# Shaping a nanobody against ENPP4

Our starting design is this nanobody: QVQLVESGGGLVQPGGSLRLSCVASGFTFSGSDYSAIGWFRQAPGKEREGLSTISGSSEGFTSYSDSVKGRFTISRDNAKNTVYLQMNSLKPEDTAVYYCAAGEYIRGSDHWTYDYWGQGTQVTVSS

Its target is human ENPP4 (UniProt Q9Y6X5): LPPKLLLVSFDGFRADYLKNYEFPHLQNFIKEGVLVEHVKNVFITKTFPNHYSIVTGLYEESHGIVANSMYDAVTKKHFSDSNDKDPFWWNEAVPIWVTNQLQENRSSAAAMWPGTDVPIHDTISSYFMNYNSSVSFEERLNNITMWLNNSNPPVTFATLYWEEPDASGHKYGPEDKENMSRVLKKIDDLIGDLVQRLKMLGLWENLNVIITSDHGMTQCSQDRLINLDSCIDHSYYTLIDLSPVAAILPKINRTEVYNKLKNCSPHMNVYLKEDIPNRFYYQHNDRIQPIILVADEGWTIVLNESSQKLGDHGYDNSLPSMHPFLAAHGPAFHKGYKHSTINIVDIYPMMCHILGLKPHPNNGTFGHTKCLLVDQWCI

Folding the sequences together gives this model.
């Protein structure tokens, strides 16, 4: 039988939620599988870039989804959370579901994972749902399990995406114990439902399941605002993205715009594109704008003096608050093993190994994840 | 198509109470974890201020701004597709036009977006 893999993302699931809240169902999943306590994600620590990094193994500069809001100066195209369907944006890389379904006698299925409702290199996931946040977790799960159980050629790779705890993290902030406890309990119940459904359908014993996330969340405050309008007139630039990493396209000389911004706040770093720290791997793509502004953790860049955000992400990927976790269970994985840290780009070559796929060139290191796998010699 | 209509505003003395209603039509609010109705206000010469939200989830989770917490209560009646704002202990600084708005969250937006607004109802608190 061909190996099968279900990749699940709960958006914005900060790694330390696992130790600060109760997860009886997720803890049972981990007990019989593996846990990676911290996944170091890619900069910027945003949803679309990190979901694409998981499935391509590439840094954002290499796969071309460099933010949740982008502008391409050559084509004059705009990308946003509500305008994400143009294949132009996604075609700089080949995601694993494309590689998978091009194999003989294999197909892929998707429930809401970013990019799976877009034809990429003229190939769209064999079974997919068009994105609609109103579709319940239960319906997403029903479609995924139906496709895993009843498709010809068989679905060997499936993805499932859920918007929590990201939505609540932005709304309440991660420090709101009452609301976050309620939200995280609901997520744990959904994980319990997932596992129970897979058992009831006879899929559990032969399906590899990865539960992960794209980034964490940090607390914001009305006391930590950077008012961009107080430093520069917006007639001097086009704003492509605002916070916490602002993307600035100058309308006048770039050096003049930089000089107006560099002393705007001690809580914000201002980078010319060529000066972006090498450790971010965030420079070599035309979609990265000539100037970026990177707020300190918990600070919000605004155009006026107020913000409704109580939590945010997108900050420096070295920050533990930006890191998600990874848990996995199935025939490919050890039982009861815990690992401290991997890079998010390492997930792709591991998944390719599990599925018997030849990975495209990527930034991941298979050796970082081989201790999770039963068929590998772990020193 | 999607419409929100506020009612219940008026003139009230300091310390008094009012109950605002927001009737939604053209969509069903309840049953989505990623839908919300919020109450906002705008006083003359000031920016619009968010006051309270209630989610479309089965639990109906609520939030409140610090300026109204303890004095205002948001609630809903799903059968009537209506959201209420009970405003107690009203002060002159609560004088504003009050709006309800329907919002949603989608992947990658990083914030709740309120795209559908009512026309507003005036609340005046004066002796």
């Amino acid at each position: 039988l061909p190996p099968k893999l279900l990749l699940v993302s709960f958006d914005g699931f900060r790694a330390d939620y696992l130790k600060n809240y109760e997860f009886p169902h997720l803890q049972n999943f981990i007990k019989e599988g593996v846990l990676v306590e911290h996944v170091k994600n890619v900069f910027i620590t945003k949803t679309f870039p990190n979901h694409y990094s998981i499935v391509t193994g590439l840094y954002e500069e290499s796969h071309g989804i460099v933010a949740n809001s982008m502008y391409d100066a050559v084509t004059k195209k705009h990308f946003s959370d509500s305008n994400d369907k143009d294949p132009f944006w996604w075609n700089e890389a080949v995601p694993i579901w494309v590689t998978n379904q091009l194999q003989e006698n294999r197909s892929s299925a998707a429930a809401m994972w970013p990019g799976t409702d877009v034809p990429i290199h003229d190939t769209i996931s064999s079974y997919f749902m068009n994105y609609n946040s109103s579709v319940s977790f239960e319906e997403r799960l029903n479609n995924i399990t139906m496709w895993l159980n009843n498709s010809n050629p068989p679905v060997t790779f499936a993805t499932l995406y859920w918007e929590e705890p990201d939505a609540s993290g932005h709304k309440y902030g991660p420090e709101d114990k009452e609301n976050m406890s309620r939200v995280l309990k609901k997520i744990d119940d959904l994980i319990g439902d997932l596992v129970q459904r897979l058992k009831m359908l006879g899929l559990w014993e032969n399906l590899n399941v990865i539960i992960t996330s794209d980034h964490g969340m940090t607390q914001c405050s009305q006391d930590r605002l950077i008012n961009l309008d107080s430093c520069i007139d917006h007639s001097y630039y086009t704003l492509i993205d605002l916070s916490p990493v602002a993307a600035i396209l100058p309308k006048i000389n770039r050096t003049e715009v930089y000089n107006k911004l560099k002393n705007c706040s001690p809580h914000m770093n201002v980078y010319l594109k060529e000066d972006i720290p090498n450790r971010f791997y965030y420079q070599h793509n035309d979609r990265i704008q000539p100037i970026i502004l990177v707020a300190d953790e918990g600070w919000t860049i605004v155009l006026n003096e107020s913000s409704q955000k109580l939590g945010d992400h997108g900050y420096d990927n070295s920050l533990p608050s930006m890191h998600p976790f990874l848990a996995a269970h199935g025939p490919a994985f050890h039982k009861g093993y815990k690992h401290s840290t991997i890079n998010i780009v390492d997930i792709y070559p591991m998944m390719c190994h599990i599925l018997g796929l030849k990975p495209h060139p990527n930034n991941g290191t298979f050796g970082h994840t081989k201790c999770l796998l039963v068929d590998q010699w772990c020193i | 198509q999607v419409q929100l209509v506020e009612s219940g505003g008026g003139l009230v003395q300091p310390g008094g109470s009012l109950r605002l209603s927001c009737v939604a039509s053209g969509f069903t609010f309840s049953g989505s974890d990623y839908s919300a109705i919020g109450w906002f206000r705008q006083a003359p010469g000031k920016e619009r201020e968010g006051l309270s939200t209630i989610s479309g989830s089965s639990e109906g989770f609520t939030s409140y701004s610090d300026s109204v917490k303890g004095r205002f209560t948001i609630s809903r009646d799903n059968a009537k597709n209506t959201v209420y704002l009970q405003m107690n202990s009203l002060k002159p600084e609560d004088t504003a036009v009050y709006y309800c708005a329907a919002g949603e969250y989608i992947r990658g937006s990083d914030h709740w977006t309120y795209d559908y607004w009512g026309q507003g109802t005036q609340v005046t608190v004066s002796s």

All structures and binding effects here come from computation, not experiment. Residues are numbered sequentially along each chain, not by an antibody scheme.

All three binding loops touch the target. In CDR1, Y34 lies against target residues W162 to E164. In CDR2, T53 hydrogen-bonds to target K171, and F61 rests on target R182. From CDR3, R107 reaches target F48, Y131 and D84, D110 pairs with target K46, and Y105 and W112 lean on the helix carrying K171.

## Mutant 1

Q: What does A36W+R107I do to the starting design?

A: It is predicted to be severely damaging. No reliable placement emerges, so we can only infer why. Isoleucine cannot keep R107's salt bridges to target D84 and D117, while tryptophan at 36, a position without steady target contact, may crowd the nanobody itself. The start remains our working design.

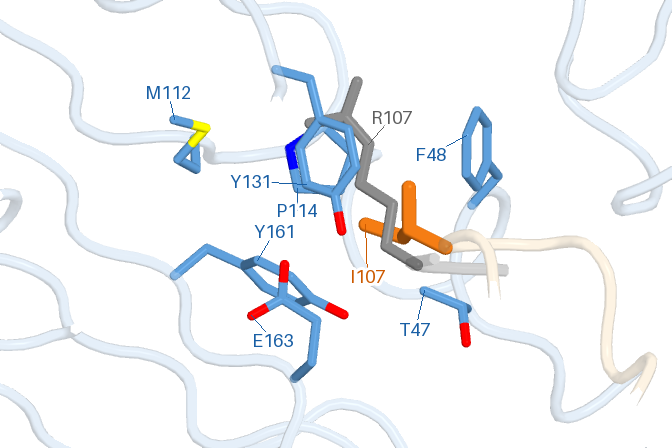
R107I near target F48, P114 and Y131, with the old side chain gray, the new one orange and target residues blue. These views use one predicted model apiece and draw its polar contacts as dashes; only those that persist from model to model count as bonds in the text.

## Mutant 2

Q: How about S35Y+T53D+Y105F?

A: The trio is predicted to be tolerated, with no net gain, and is not kept. D53 forms a salt bridge with target K171, and Y35 grazes target S134. F105, lacking a hydroxyl, loses the hydrogen bond to target D166, and neighbouring I106 loses its packing. Gains and losses may cancel.

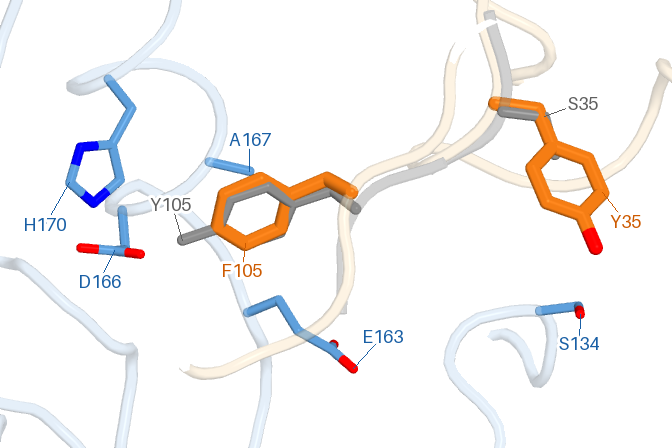
Y105F and S35Y with target S134, D166 and H170.

## Mutant 3

Q: And S35Y+T53D alone?

A: This pair is predicted to be strongly advantageous and becomes the working design. D53 again offers a negative charge to target K171, while Y35 sits against target S134. Only position 105 differs from mutant 2, so the tyrosine hydroxyl there appears valuable.

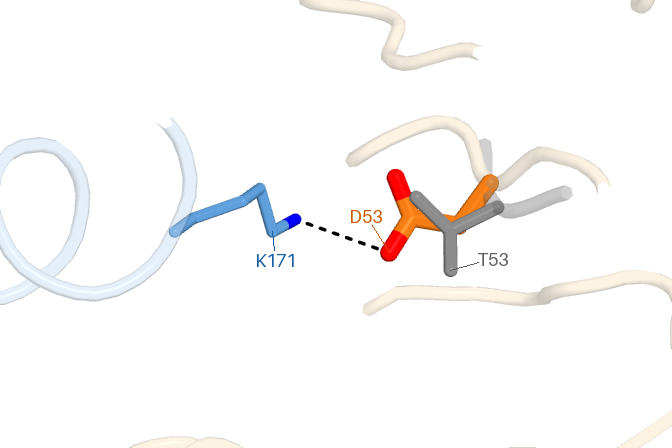
T53D beside target K171.

## Mutant 4

Q: What follows from adding S57R+F61Y?

A: The prediction is heavily damaging, so both are dropped. R57 hydrogen-bonds to the backbone of target S134. Y61 keeps target R182 but gives up V183 and K186, and the binder's D33 loses target W162 and K186. These wider losses may be the cause, but neither substitution can be singled out.

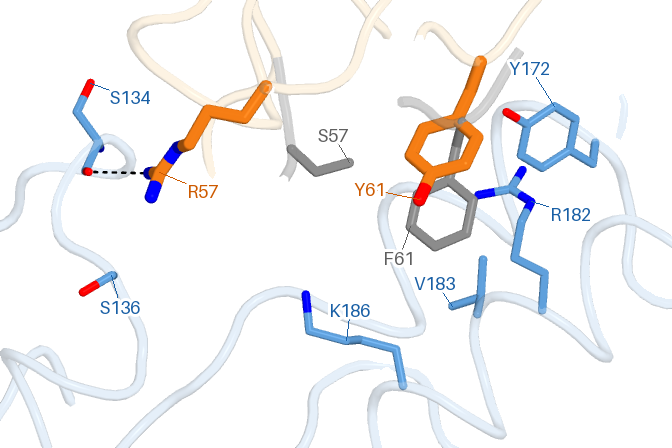
F61Y and S57R with target S134, R182, V183 and K186.

## Mutant 5

Q: Where does Y34F+Y35S+S55Y+H111L take us?

A: It is predicted to be advantageous, giving a new working design. S55 had no steady contact, whereas Y55 hydrogen-bonds to target S168 and lies against K171 and Y172. F34 sheds its hydrogen bonds but retains its packing, S35 releases target S134, and L111 settles against target K309. The larger side chain at 55 plausibly helps, though its share is not isolated.

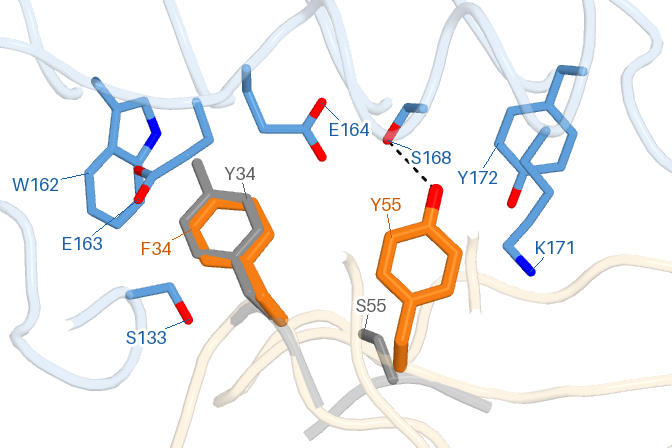
Y34F and S55Y with target W162, S168, K171 and Y172.

## Mutant 6

Q: What should we expect of I106V?

A: It is predicted to be neutral, and the working design stands. Isoleucine rests on target D81, while the shorter valine only brushes D81, Y131 and S133. The extra carbon apparently matters little.

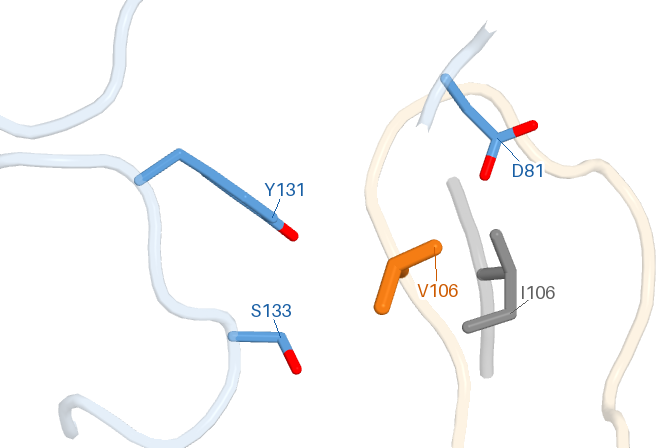
I106V among target D81, Y131 and S133.

## Mutant 7

Q: How does S35T+S57R+F61Y+I106V fare?

A: Predicted binding hardly moves, so the set is tolerated but not adopted. T35 makes no steady contact, and R57 reaches target S134 and S136. Y61 now retains both target R182 and V183, suggesting that the damage in mutant 4 depends on the surrounding sequence.

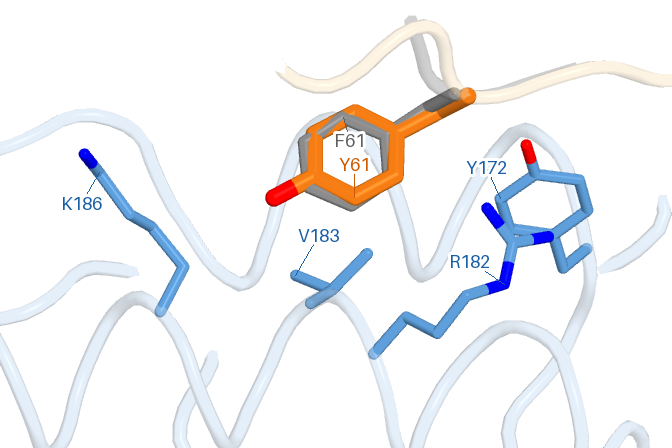
F61Y near target R182 and V183.

## Mutant 8

Q: What happens with G60S+I106V+L111E?

A: These are predicted to be tolerated without benefit, and none is carried forward. The backbone of S60 bonds to target R182, V106 meets target D81 and Y131, and E111 merely skims target K309 despite their opposite charges. The binder's E59 loses its links to target R182 and K186, perhaps offsetting the gains.

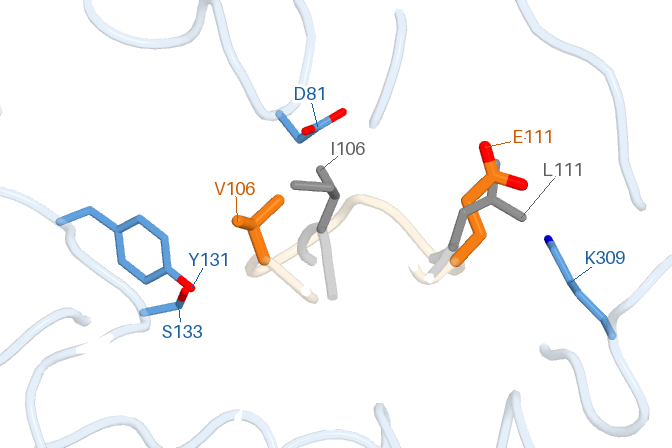
I106V and L111E with target D81, Y131 and K309.

## Mutant 9

Q: Which way does G60S+G103D+L111H go?

A: Slightly damaging is the prediction, so we set it aside. Neither S60 nor D103 holds a target contact, and H111 lies against target K309 as leucine does. E59 loses its salt bridge to target K186, but it also does so in mutant 8, so the contacts leave this dip unexplained.

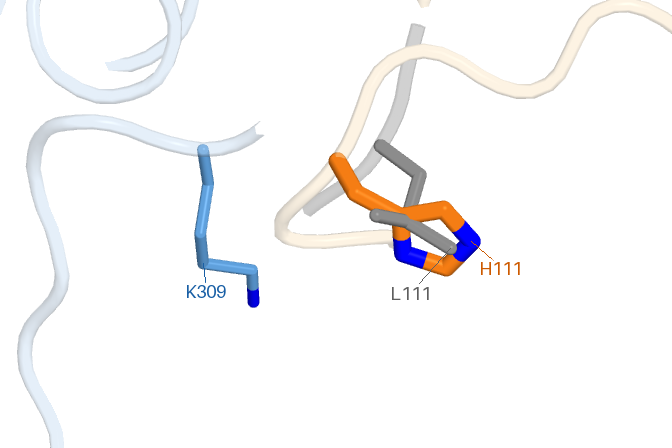
L111H beside target K309.

## Mutant 10

Q: What do you make of S57R+F61Y+I106V?

A: It is predicted to be neutral, leaving the working design unchanged. R57 bonds to the backbone of target S134, Y61 covers target R182 and V183 as phenylalanine does, and position 106 trades target D81 for Y131. The new hydrogen bond brings no evident net gain.

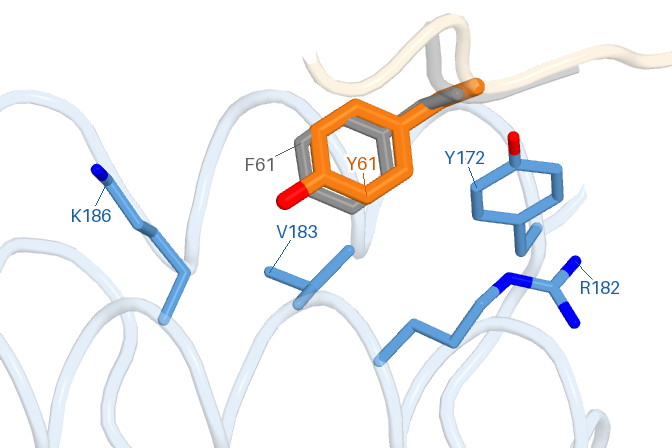
F61Y with target Y172, R182, V183 and K186.

## Mutant 11

Q: What comes of G31A+S35T+F61Y+I106V+L111E?

A: Together they are predicted to be slightly advantageous, and all enter the working design. Contacts at 31, 35 and 61 scarcely change, and E111 loosens from target K309. V106 adds target Y131, while Y105 gains packing against target E163 and D166. Mutant 8 shows those gains too, so they do not by themselves explain the small improvement.

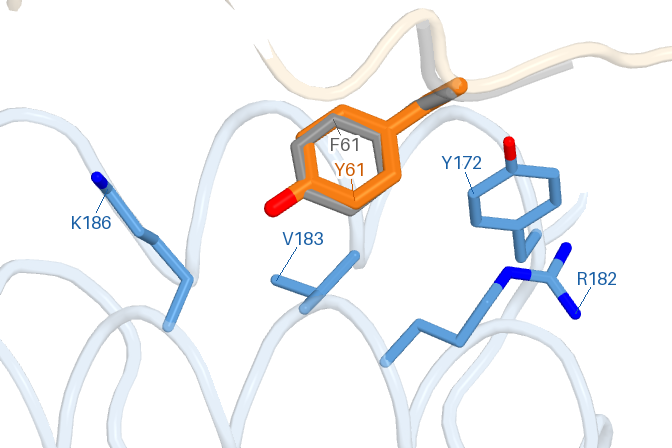
F61Y alongside target R182 and V183.

## Mutant 12

Q: What is the effect of Y105T?

A: It is predicted to be severely damaging and is discarded. Tyrosine spans target E163, D166, A167 and H170 and hydrogen-bonds to D166, whereas threonine only grazes S133 and A167. Taken with Y105F, this suggests that the site needs both the ring and the hydroxyl at its tip.

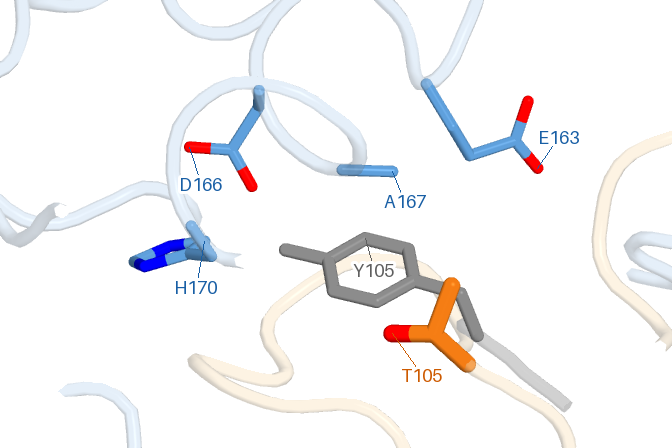
Y105T with target E163, D166, A167 and H170.

## Mutant 13

Q: How does the design respond to S57R+G60S?

A: The pair is predicted to be tolerated, with no advantage, and is left out. R57 reaches target S134 and S136, and the backbone of S60 bonds to target R182, while the binder's D110 loses a hydrogen bond to target H170. The added polar contacts may do little more than replace bonds to water.

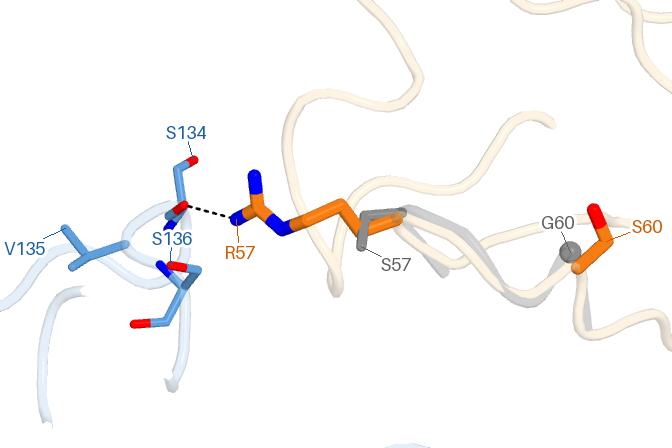
S57R and G60S, shown with target S134, V135 and S136.

## Mutant 14

Q: What about the substitution D53T?

A: This reversal is predicted to be strongly damaging, so D53 stays. Threonine loses both the salt bridge and the packing with target K171, and nearby Y55 loses target S168 and Y172. The charge pair probably anchors this part of CDR2.

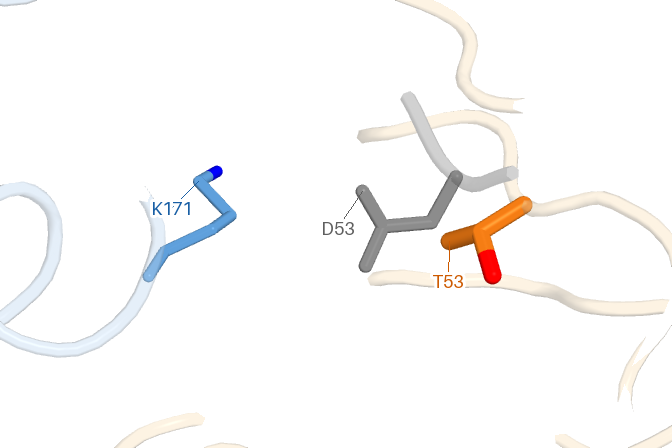
D53T next to target K171.

## What this target wants

The best design is mutant 11, predicted to bind far better than the start: QVQLVESGGGLVQPGGSLRLSCVASGFTFSASDFTAIGWFRQAPGKEREGLSDIYGSSEGYTSYSDSVKGRFTISRDNAKNTVYLQMNSLKPEDTAVYYCAAGEYVRGSDEWTYDYWGQGTQVTVSS

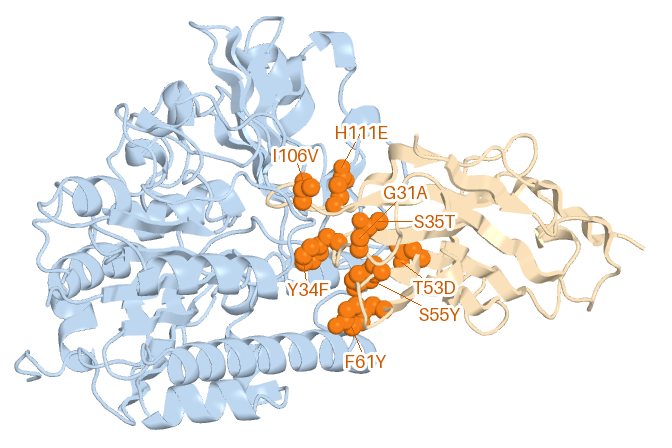
The final complex, with the target pale blue, the binder pale orange and side chains that differ from the start as orange spheres.

The predictions favor a firm hold on the target helix from D166 to Y172. Single-substitution comparisons support aspartate at binder position 53, facing target K171, and tyrosine at 105, facing target D166. Less directly, the models favor tyrosine at 55 and aromatic rings at 34 and 61. They also support keeping R107's long, positive side chain, D110's negative charge and W112's ring, although none of these is tested alone.

Binder positions 35, 106 and 111 appear more forgiving, while extra polar contacts at 57 and 60 bring no clear predicted benefit. The changes to avoid are removing the charge at 53, losing the hydroxyl or ring at 105, and combining a bulky residue at 36 with the loss of R107.